# Shaping a nanobody against a ToxN/AbiQ family toxin

A phenylalanine on one of the target's helices lies at the heart of this site, where the starting nanobody's CDR1 and CDR3 meet. The target is a ToxN/AbiQ family toxin from a type III toxin-antitoxin system of Bacillota. Every structure and outcome here is a computed prediction, and none has been tested experimentally.

Target sequence: MKIHLKDNKIALYDIESDYRQYLFQYDFRVNLKLGRRFVGIIVGIEDYTYFIPLTSKPLRKNGKRRNPRTTVEIYNESHEIIAALLINNMIPVPQGVYKRIDINNDKYKDYLNNEYIYLKKQSTREEIERKINNVVNAVFVKKDEFLTSFCCDYLKLQALCDQ

Starting nanobody: QVQLQESGGGLVQAGGSLRLSCAASGSNISNYFMGWYRQAPGKQRELVAHSGLFGVTDYADSVKGRFTISRDNAKNTVYLQMNSLKPEDTAVYYCNAVLVDRDGEWYQYWGQGTQVTVSS

Residues are numbered sequentially along each chain, without an antibody numbering scheme. All substitutions are in the nanobody. Each mutant is made from and compared with the reference, the best design so far, which at first is the starting nanobody.

## The CDR2 and CDR3 loops

What does F54L do in CDR2? It is predicted to be advantageous. The old phenylalanine and the new leucine both rest against target Q25, while nanobody D58 gains contact with target Y26 and nanobody V100 loses target F28. A smaller, nonaromatic side chain may fit more easily beside the glutamine. This mutant becomes the reference.

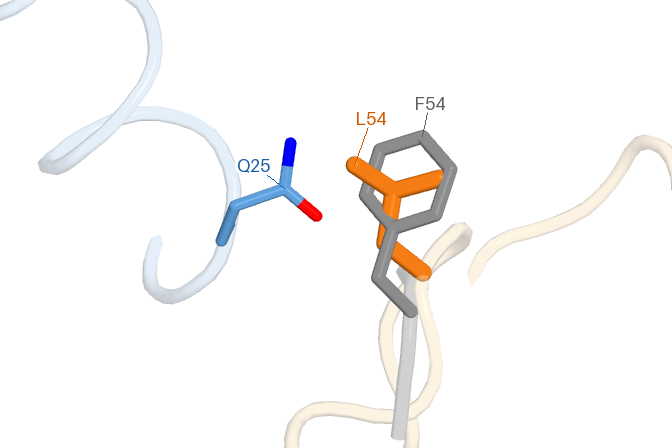
F54L beside target Q25, with the old side chain in gray, the new one in orange and target residues in blue. Throughout, dashed lines are the polar contacts of just the one model drawn; the text counts only contacts that most of the models share.

How does G104Y fare in CDR3? The prediction is that it is damaging. Glycine only grazes target N31, whereas tyrosine lies against target L32 and K33, and nanobody D58 loses its contact with target Y26. The ring finds new neighbors, but in this placement they apparently do not repay the change. The reference keeps G104.

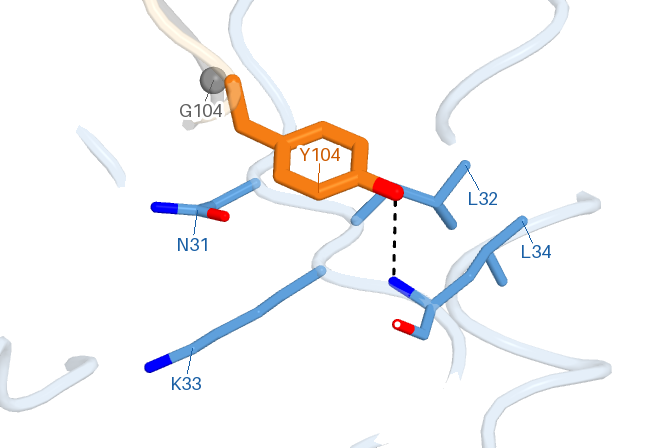
G104Y with target N31, L32, K33 and L34.

## Around target F24 and F28

What happens with F33W in CDR1? This substitution is predicted to be tolerated, with no real gain or loss. Phenylalanine contacts target F24 and F28, and the larger tryptophan spreads over the whole stretch from F24 to F28. Either ring suits these aromatic partners, but broader contact does not itself improve the design. The reference is unchanged.

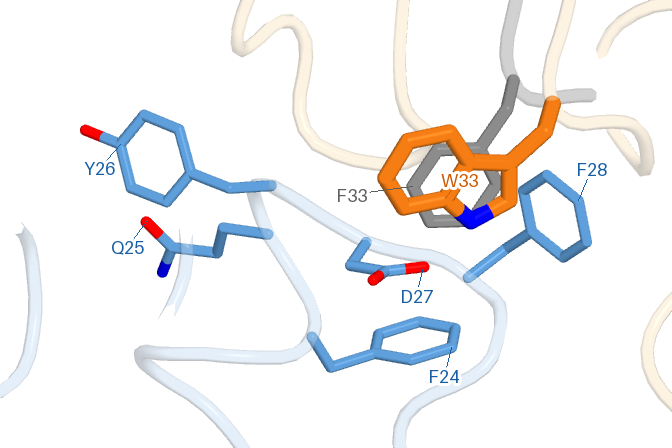
F33W with target F24, Q25, Y26, D27 and F28.

What if F33W is paired with Y107T in CDR3? The pair is also predicted to be tolerated. Tryptophan covers the same stretch, and threonine gives up the tyrosine's faint contact with target K61. Nanobody D103 loses contact with K61 but gains a backbone hydrogen bond to target N31. Y107 seems to contribute little here, and neither substitution is kept.

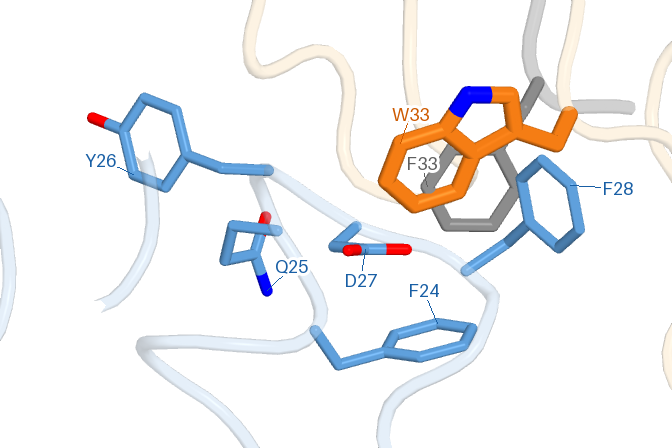
F33W, from the mutant that also carries Y107T, with target F24 through F28.

What comes of F33N together with W106S in CDR3? The combination is predicted to be severely damaging, and the mutant cannot be placed reliably on the target. In the reference, F33 contacts target F24 and F28, while W106 contacts target F28, R29 and F150. Small polar side chains probably cannot replace this aromatic packing, though the two losses cannot be weighed separately.

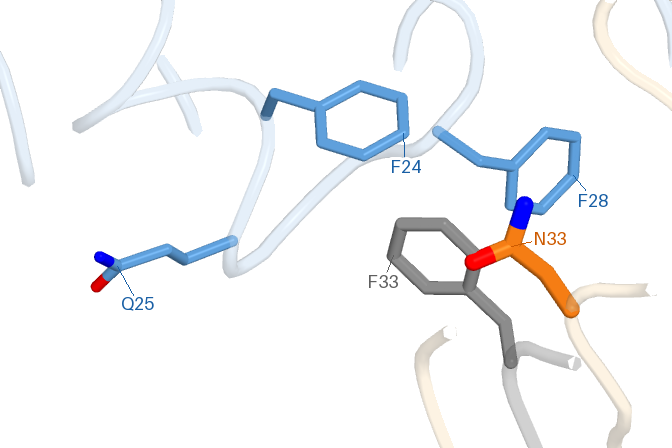
F33N with target F24, Q25 and F28.

How do V56L in CDR2 and V100I in CDR3 fare together? They are predicted to be strongly damaging, leaving no dependable model of the complex. In the reference, V56 sits against target Q25 and Y26, and V100 against target F24. Each substitution adds just one carbon and stays hydrophobic. Tight space at either position is a possible cause, but the contacts do not establish it.

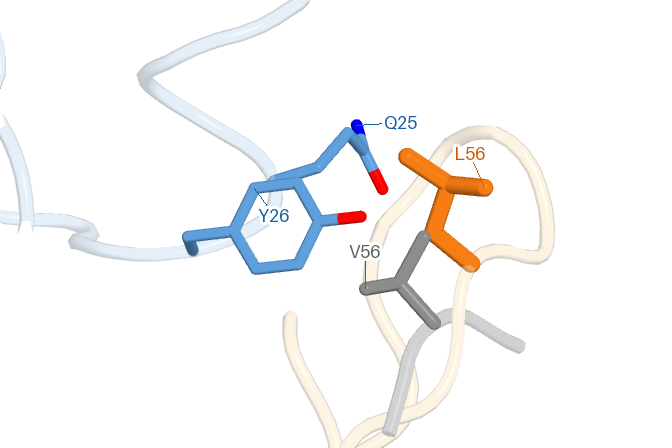
V56L with target Q25 and Y26.

## The Q25 and Y26 edge and the nearby lysines

What is the effect of L54F with D101S in CDR3? Together they are predicted to be damaging. The restored phenylalanine only brushes target Q25, which leucine contacts fully. Serine loses the aspartate's salt bridge to target K61 and finds no lasting partner. Undoing F54L could account for the decline, so the value of the salt bridge remains uncertain. The reference stands.

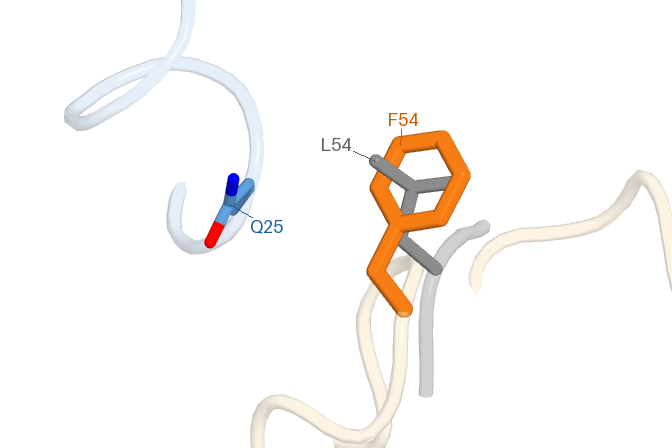
L54F beside target Q25.

What does F33W do alongside D58F in CDR2? This mutant's substitutions are predicted to be damaging. Tryptophan again spans target F24 to F28. At position 58, phenylalanine touches both target Y26 and K156 but cannot form the aspartate's salt bridge with the lysine. A new hydrogen bond from nanobody H50 to K156 and a salt bridge from nanobody D103 to target K33 do not compensate. Since F33W alone is tolerated, D58F is the likely cause.

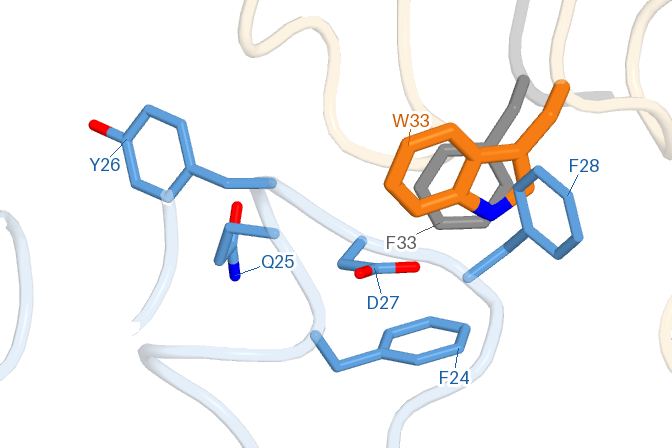
F33W, from the mutant that also carries D58F, with target F24 through F28.

## Where the loops meet the F24 to F28 stretch

What follows from F33G alone? Severe damage is predicted, and the nanobody's position on the target becomes uncertain. Glycine removes the ring that lies against target F24 and F28, and it may also loosen CDR1. With no other substitution present, this is direct evidence that the modelled interface depends on the side chain at position 33.

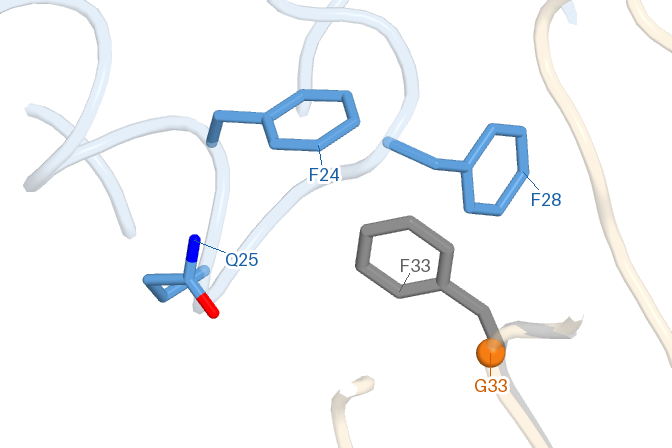
F33G laid onto the earlier design's pose, with target F24, Q25 and F28.

How does CDR3 respond to V98F with Y107A? The pair is predicted to be highly damaging, and no trustworthy arrangement emerges. In the reference, V98 contacts target F28, while Y107 merely skims target K61. Because threonine is tolerated at 107, suspicion falls on a bulky ring crowding F28, although alanine at 107 is not tested alone.

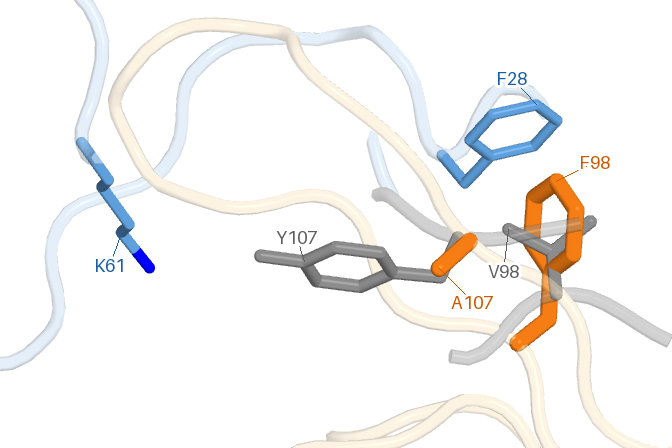
V98F and Y107A with target F28 and K61.

What happens when F33W is combined with G52A in CDR2? The predicted effect is advantageous. Alanine turns the glycine's marginal contact with target Q25 into real packing. Tryptophan keeps target F24 and F28 as partners and adds a hydrogen bond to the F24 backbone. Nanobody Q44, in the framework, loses its hydrogen bond to the target K143 backbone, and nanobody D103 loses contact with target K61.

Since F33W alone makes little difference, the added methyl group probably supplies the gain, at least in the company of W33. Both substitutions enter the reference.

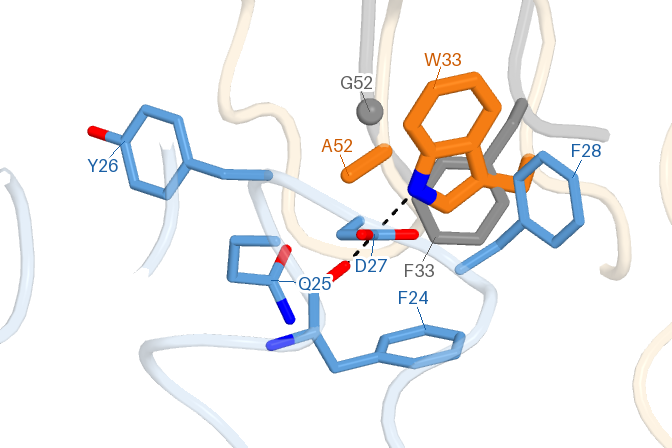
F33W and G52A with target F24, Q25, Y26, D27 and F28.

What about W33Y with V100L? The prediction marks them as damaging. Tyrosine still contacts target F24 and F28, but trades the hydrogen bond to the F24 backbone for bonds to the backbones of target Q25 and D27. Leucine touches F24 just as valine does. These contacts do not explain the decline, and either substitution could be responsible. Neither is kept.

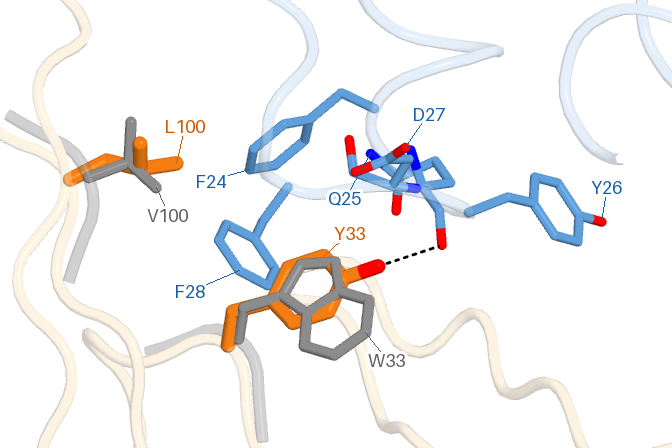
W33Y and V100L with target F24 through F28.

What results from V98W with W106Q? This pairing is predicted to be severely damaging, with no reliable placement of the nanobody. Both original residues contact target F28, and W106 also reaches target R29 and F150. Tryptophan may be too large for the valine's place, while glutamine lacks the broad ring that suits aromatic and arginine neighbors. Either problem, or both, could matter.

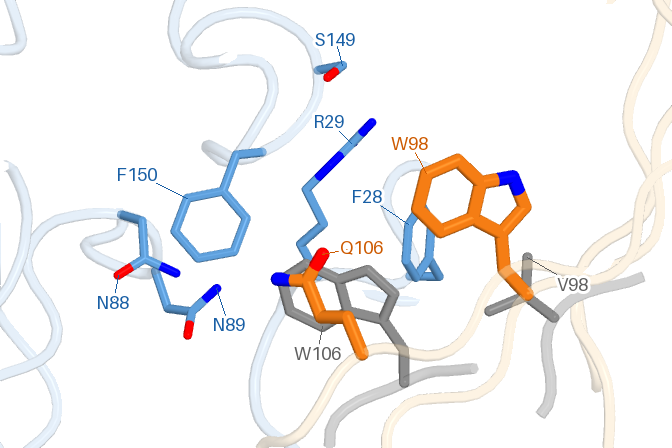
W106Q and V98W with target F28, R29, N88, N89, S149 and F150.

## The flanks of the helical patch

How do D58N and G104S fare? They are predicted to be strongly damaging. Asparagine stays against target Y26 but, lacking a charge, loses the salt bridge to target K156. Serine forms hydrogen bonds with target N31 and N89, where glycine only grazes N31. Nanobody W33 spreads onto target Q25, Y26 and D27 but loses its bond to the F24 backbone, and nanobody E105 loses a salt bridge to target R66. The result echoes D58F, although G104S may share the responsibility.

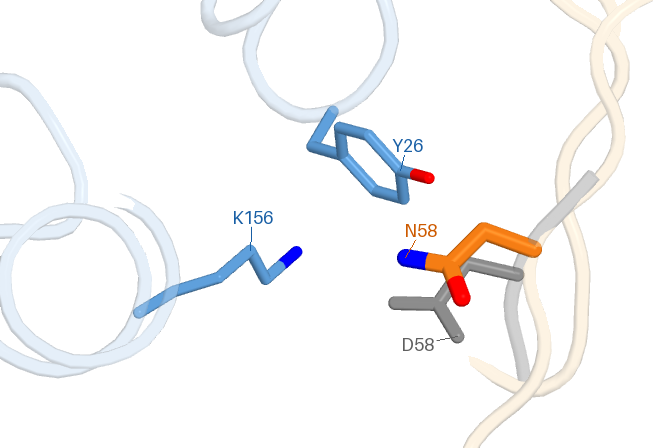
D58N with target Y26 and K156.

What does L53I do in CDR2? It is predicted to be tolerated. In the current reference, leucine lies at the very limit of contact with target F24 and Q25, whereas isoleucine settles against F24. The two are equally large and similarly hydrophobic, which may be why the closer contact changes so little. The reference keeps L53.

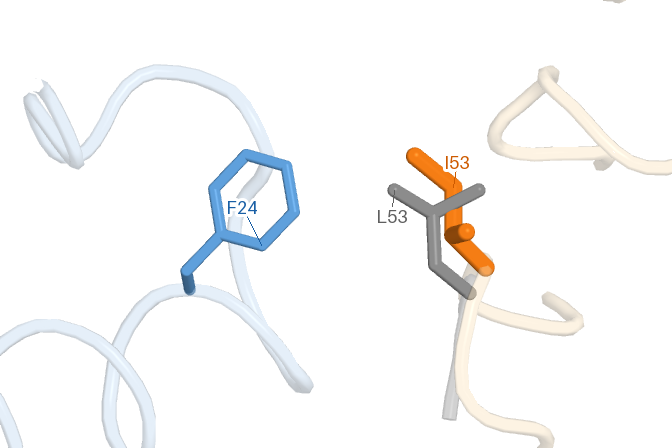
L53I beside target F24.

## CDR3 and the target's strands and loops

What comes of G104Y together with Q108E in CDR3? The combination is predicted to be advantageous. Where glycine skims target N31, tyrosine now nestles among target N31, F38, P53, T55, L86 and N89, a mixed hydrophobic and polar pocket that suits a ring with a hydroxyl group. Position 108 stays at the fringe of target F28 as either residue.

Nanobody Q44 regains its bond to the target K143 backbone, and nanobody D101 gains a backbone hydrogen bond to N31. Against this, nanobody R102 approaches the like-charged target R36, W33 loses its bond to the F24 backbone, and nanobody D103 and E105 lose their salt bridges to target K57 and R66, respectively.

Earlier, G104Y lay against target L32 and K33 and was predicted to be damaging. Its new placement could owe something to Q108E or to the intervening F33W and G52A, so tyrosine cannot take sole credit. Both substitutions join the reference.

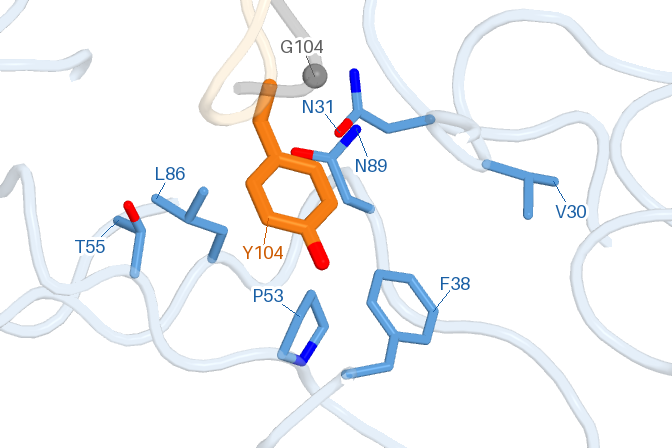
G104Y with target V30, N31, F38, P53, T55, L86 and N89.

What is the effect of V100L with D103L, both in CDR3? Heavy damage is predicted. Position 100 still contacts target F24. D103 rests against target K57 and makes a backbone hydrogen bond with target R66, but leucine keeps only a glancing contact with target K61. Nanobody D101 loses its bond to target N31, and R102 leaves target R36. A hydrophobic residue may suit this basic patch poorly, though V100L also appeared in an earlier damaging pair. The reference stays.

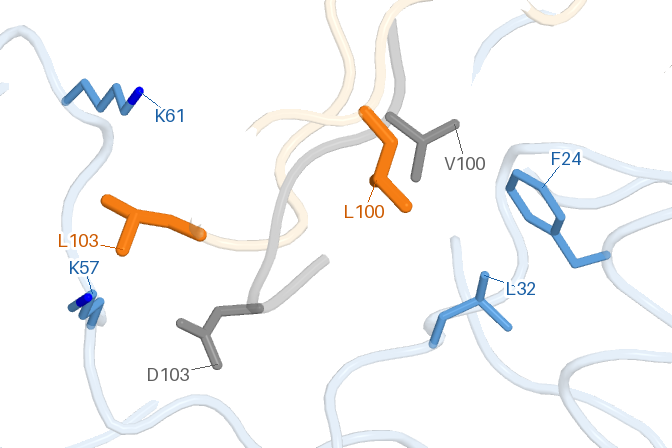
D103L and V100L with target F24, L32, K57 and K61, the old binder laid onto the new pose.

How does the reference respond to W33F with Y104L? The two are predicted to be severely damaging. Either ring at 33 contacts target F28. Leucine at 104 keeps target N31, P53, L86 and N89 but no longer reaches F38 or T55. Salt bridges return between nanobody D58 and target K156 and between nanobody E105 and target R66, while Q44 loses its bond to target K143 and R102 leaves target R36. An underfilled pocket is a plausible cause, though W33F may contribute. Neither is kept.

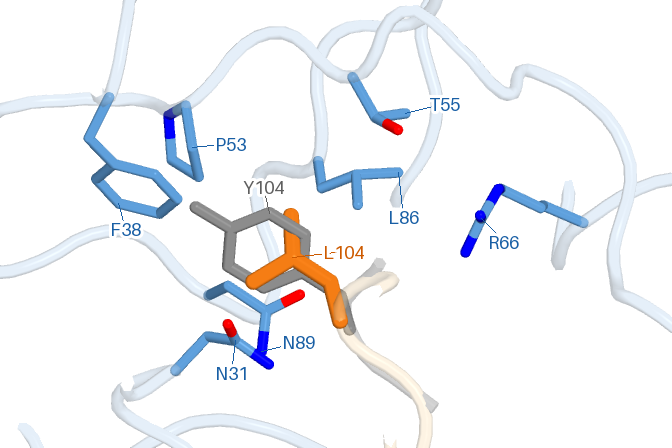
Y104L with target N31, F38, P53, T55, R66, L86 and N89.

## The whole interface

The best design carries F33W, G52A, F54L, G104Y and Q108E. It is predicted to be far better than the starting nanobody, and its interface is modelled with confidence.

Final nanobody: QVQLQESGGGLVQAGGSLRLSCAASGSNISNYWMGWYRQAPGKQRELVAHSALLGVTDYADSVKGRFTISRDNAKNTVYLQMNSLKPEDTAVYYCNAVLVDRDYEWYEYWGQGTQVTVSS

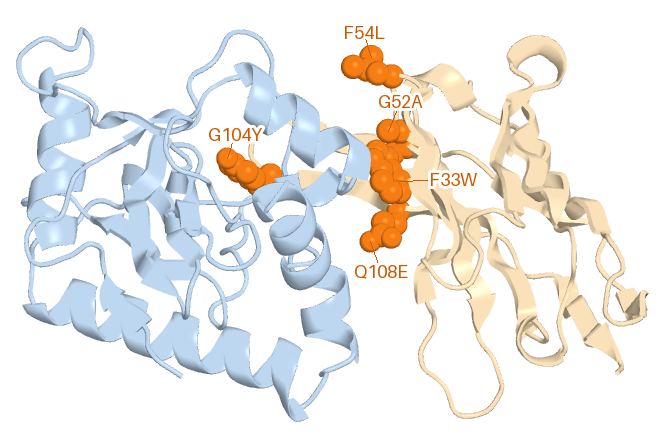
The whole final complex, with the target in pale blue, the binder in pale orange and the side chains that differ from the start as orange spheres.

What does this target want from a binder? The predictions favor hydrophobic cover for target F24 and F28: a large ring at nanobody position 33, tryptophan at 106, and compact valines at 98 and 100. Along target Q25 and Y26, they favor modest aliphatic side chains, namely A52, L54 and V56, with leucine or isoleucine at 53 beside F24. Tyrosine at 104 is favored when it can enter the pocket around target F38 and P53, as it does in the design carrying W33, A52 and E108.

Near the target's lysines and arginines, the predictions lean toward keeping the nanobody's acidic D58, D101, D103 and E105, although their individual salt bridges come and go and E105 itself is never varied.

The clearest thing to avoid is stripping the side chain from position 33. Small polar residues at 106, added bulk at 56, 98 or 100, and loss of the aspartates also look unfavorable, though that evidence comes from paired substitutions. Throughout, the predictions favor a side chain that fits its surroundings over one that merely touches more of the target.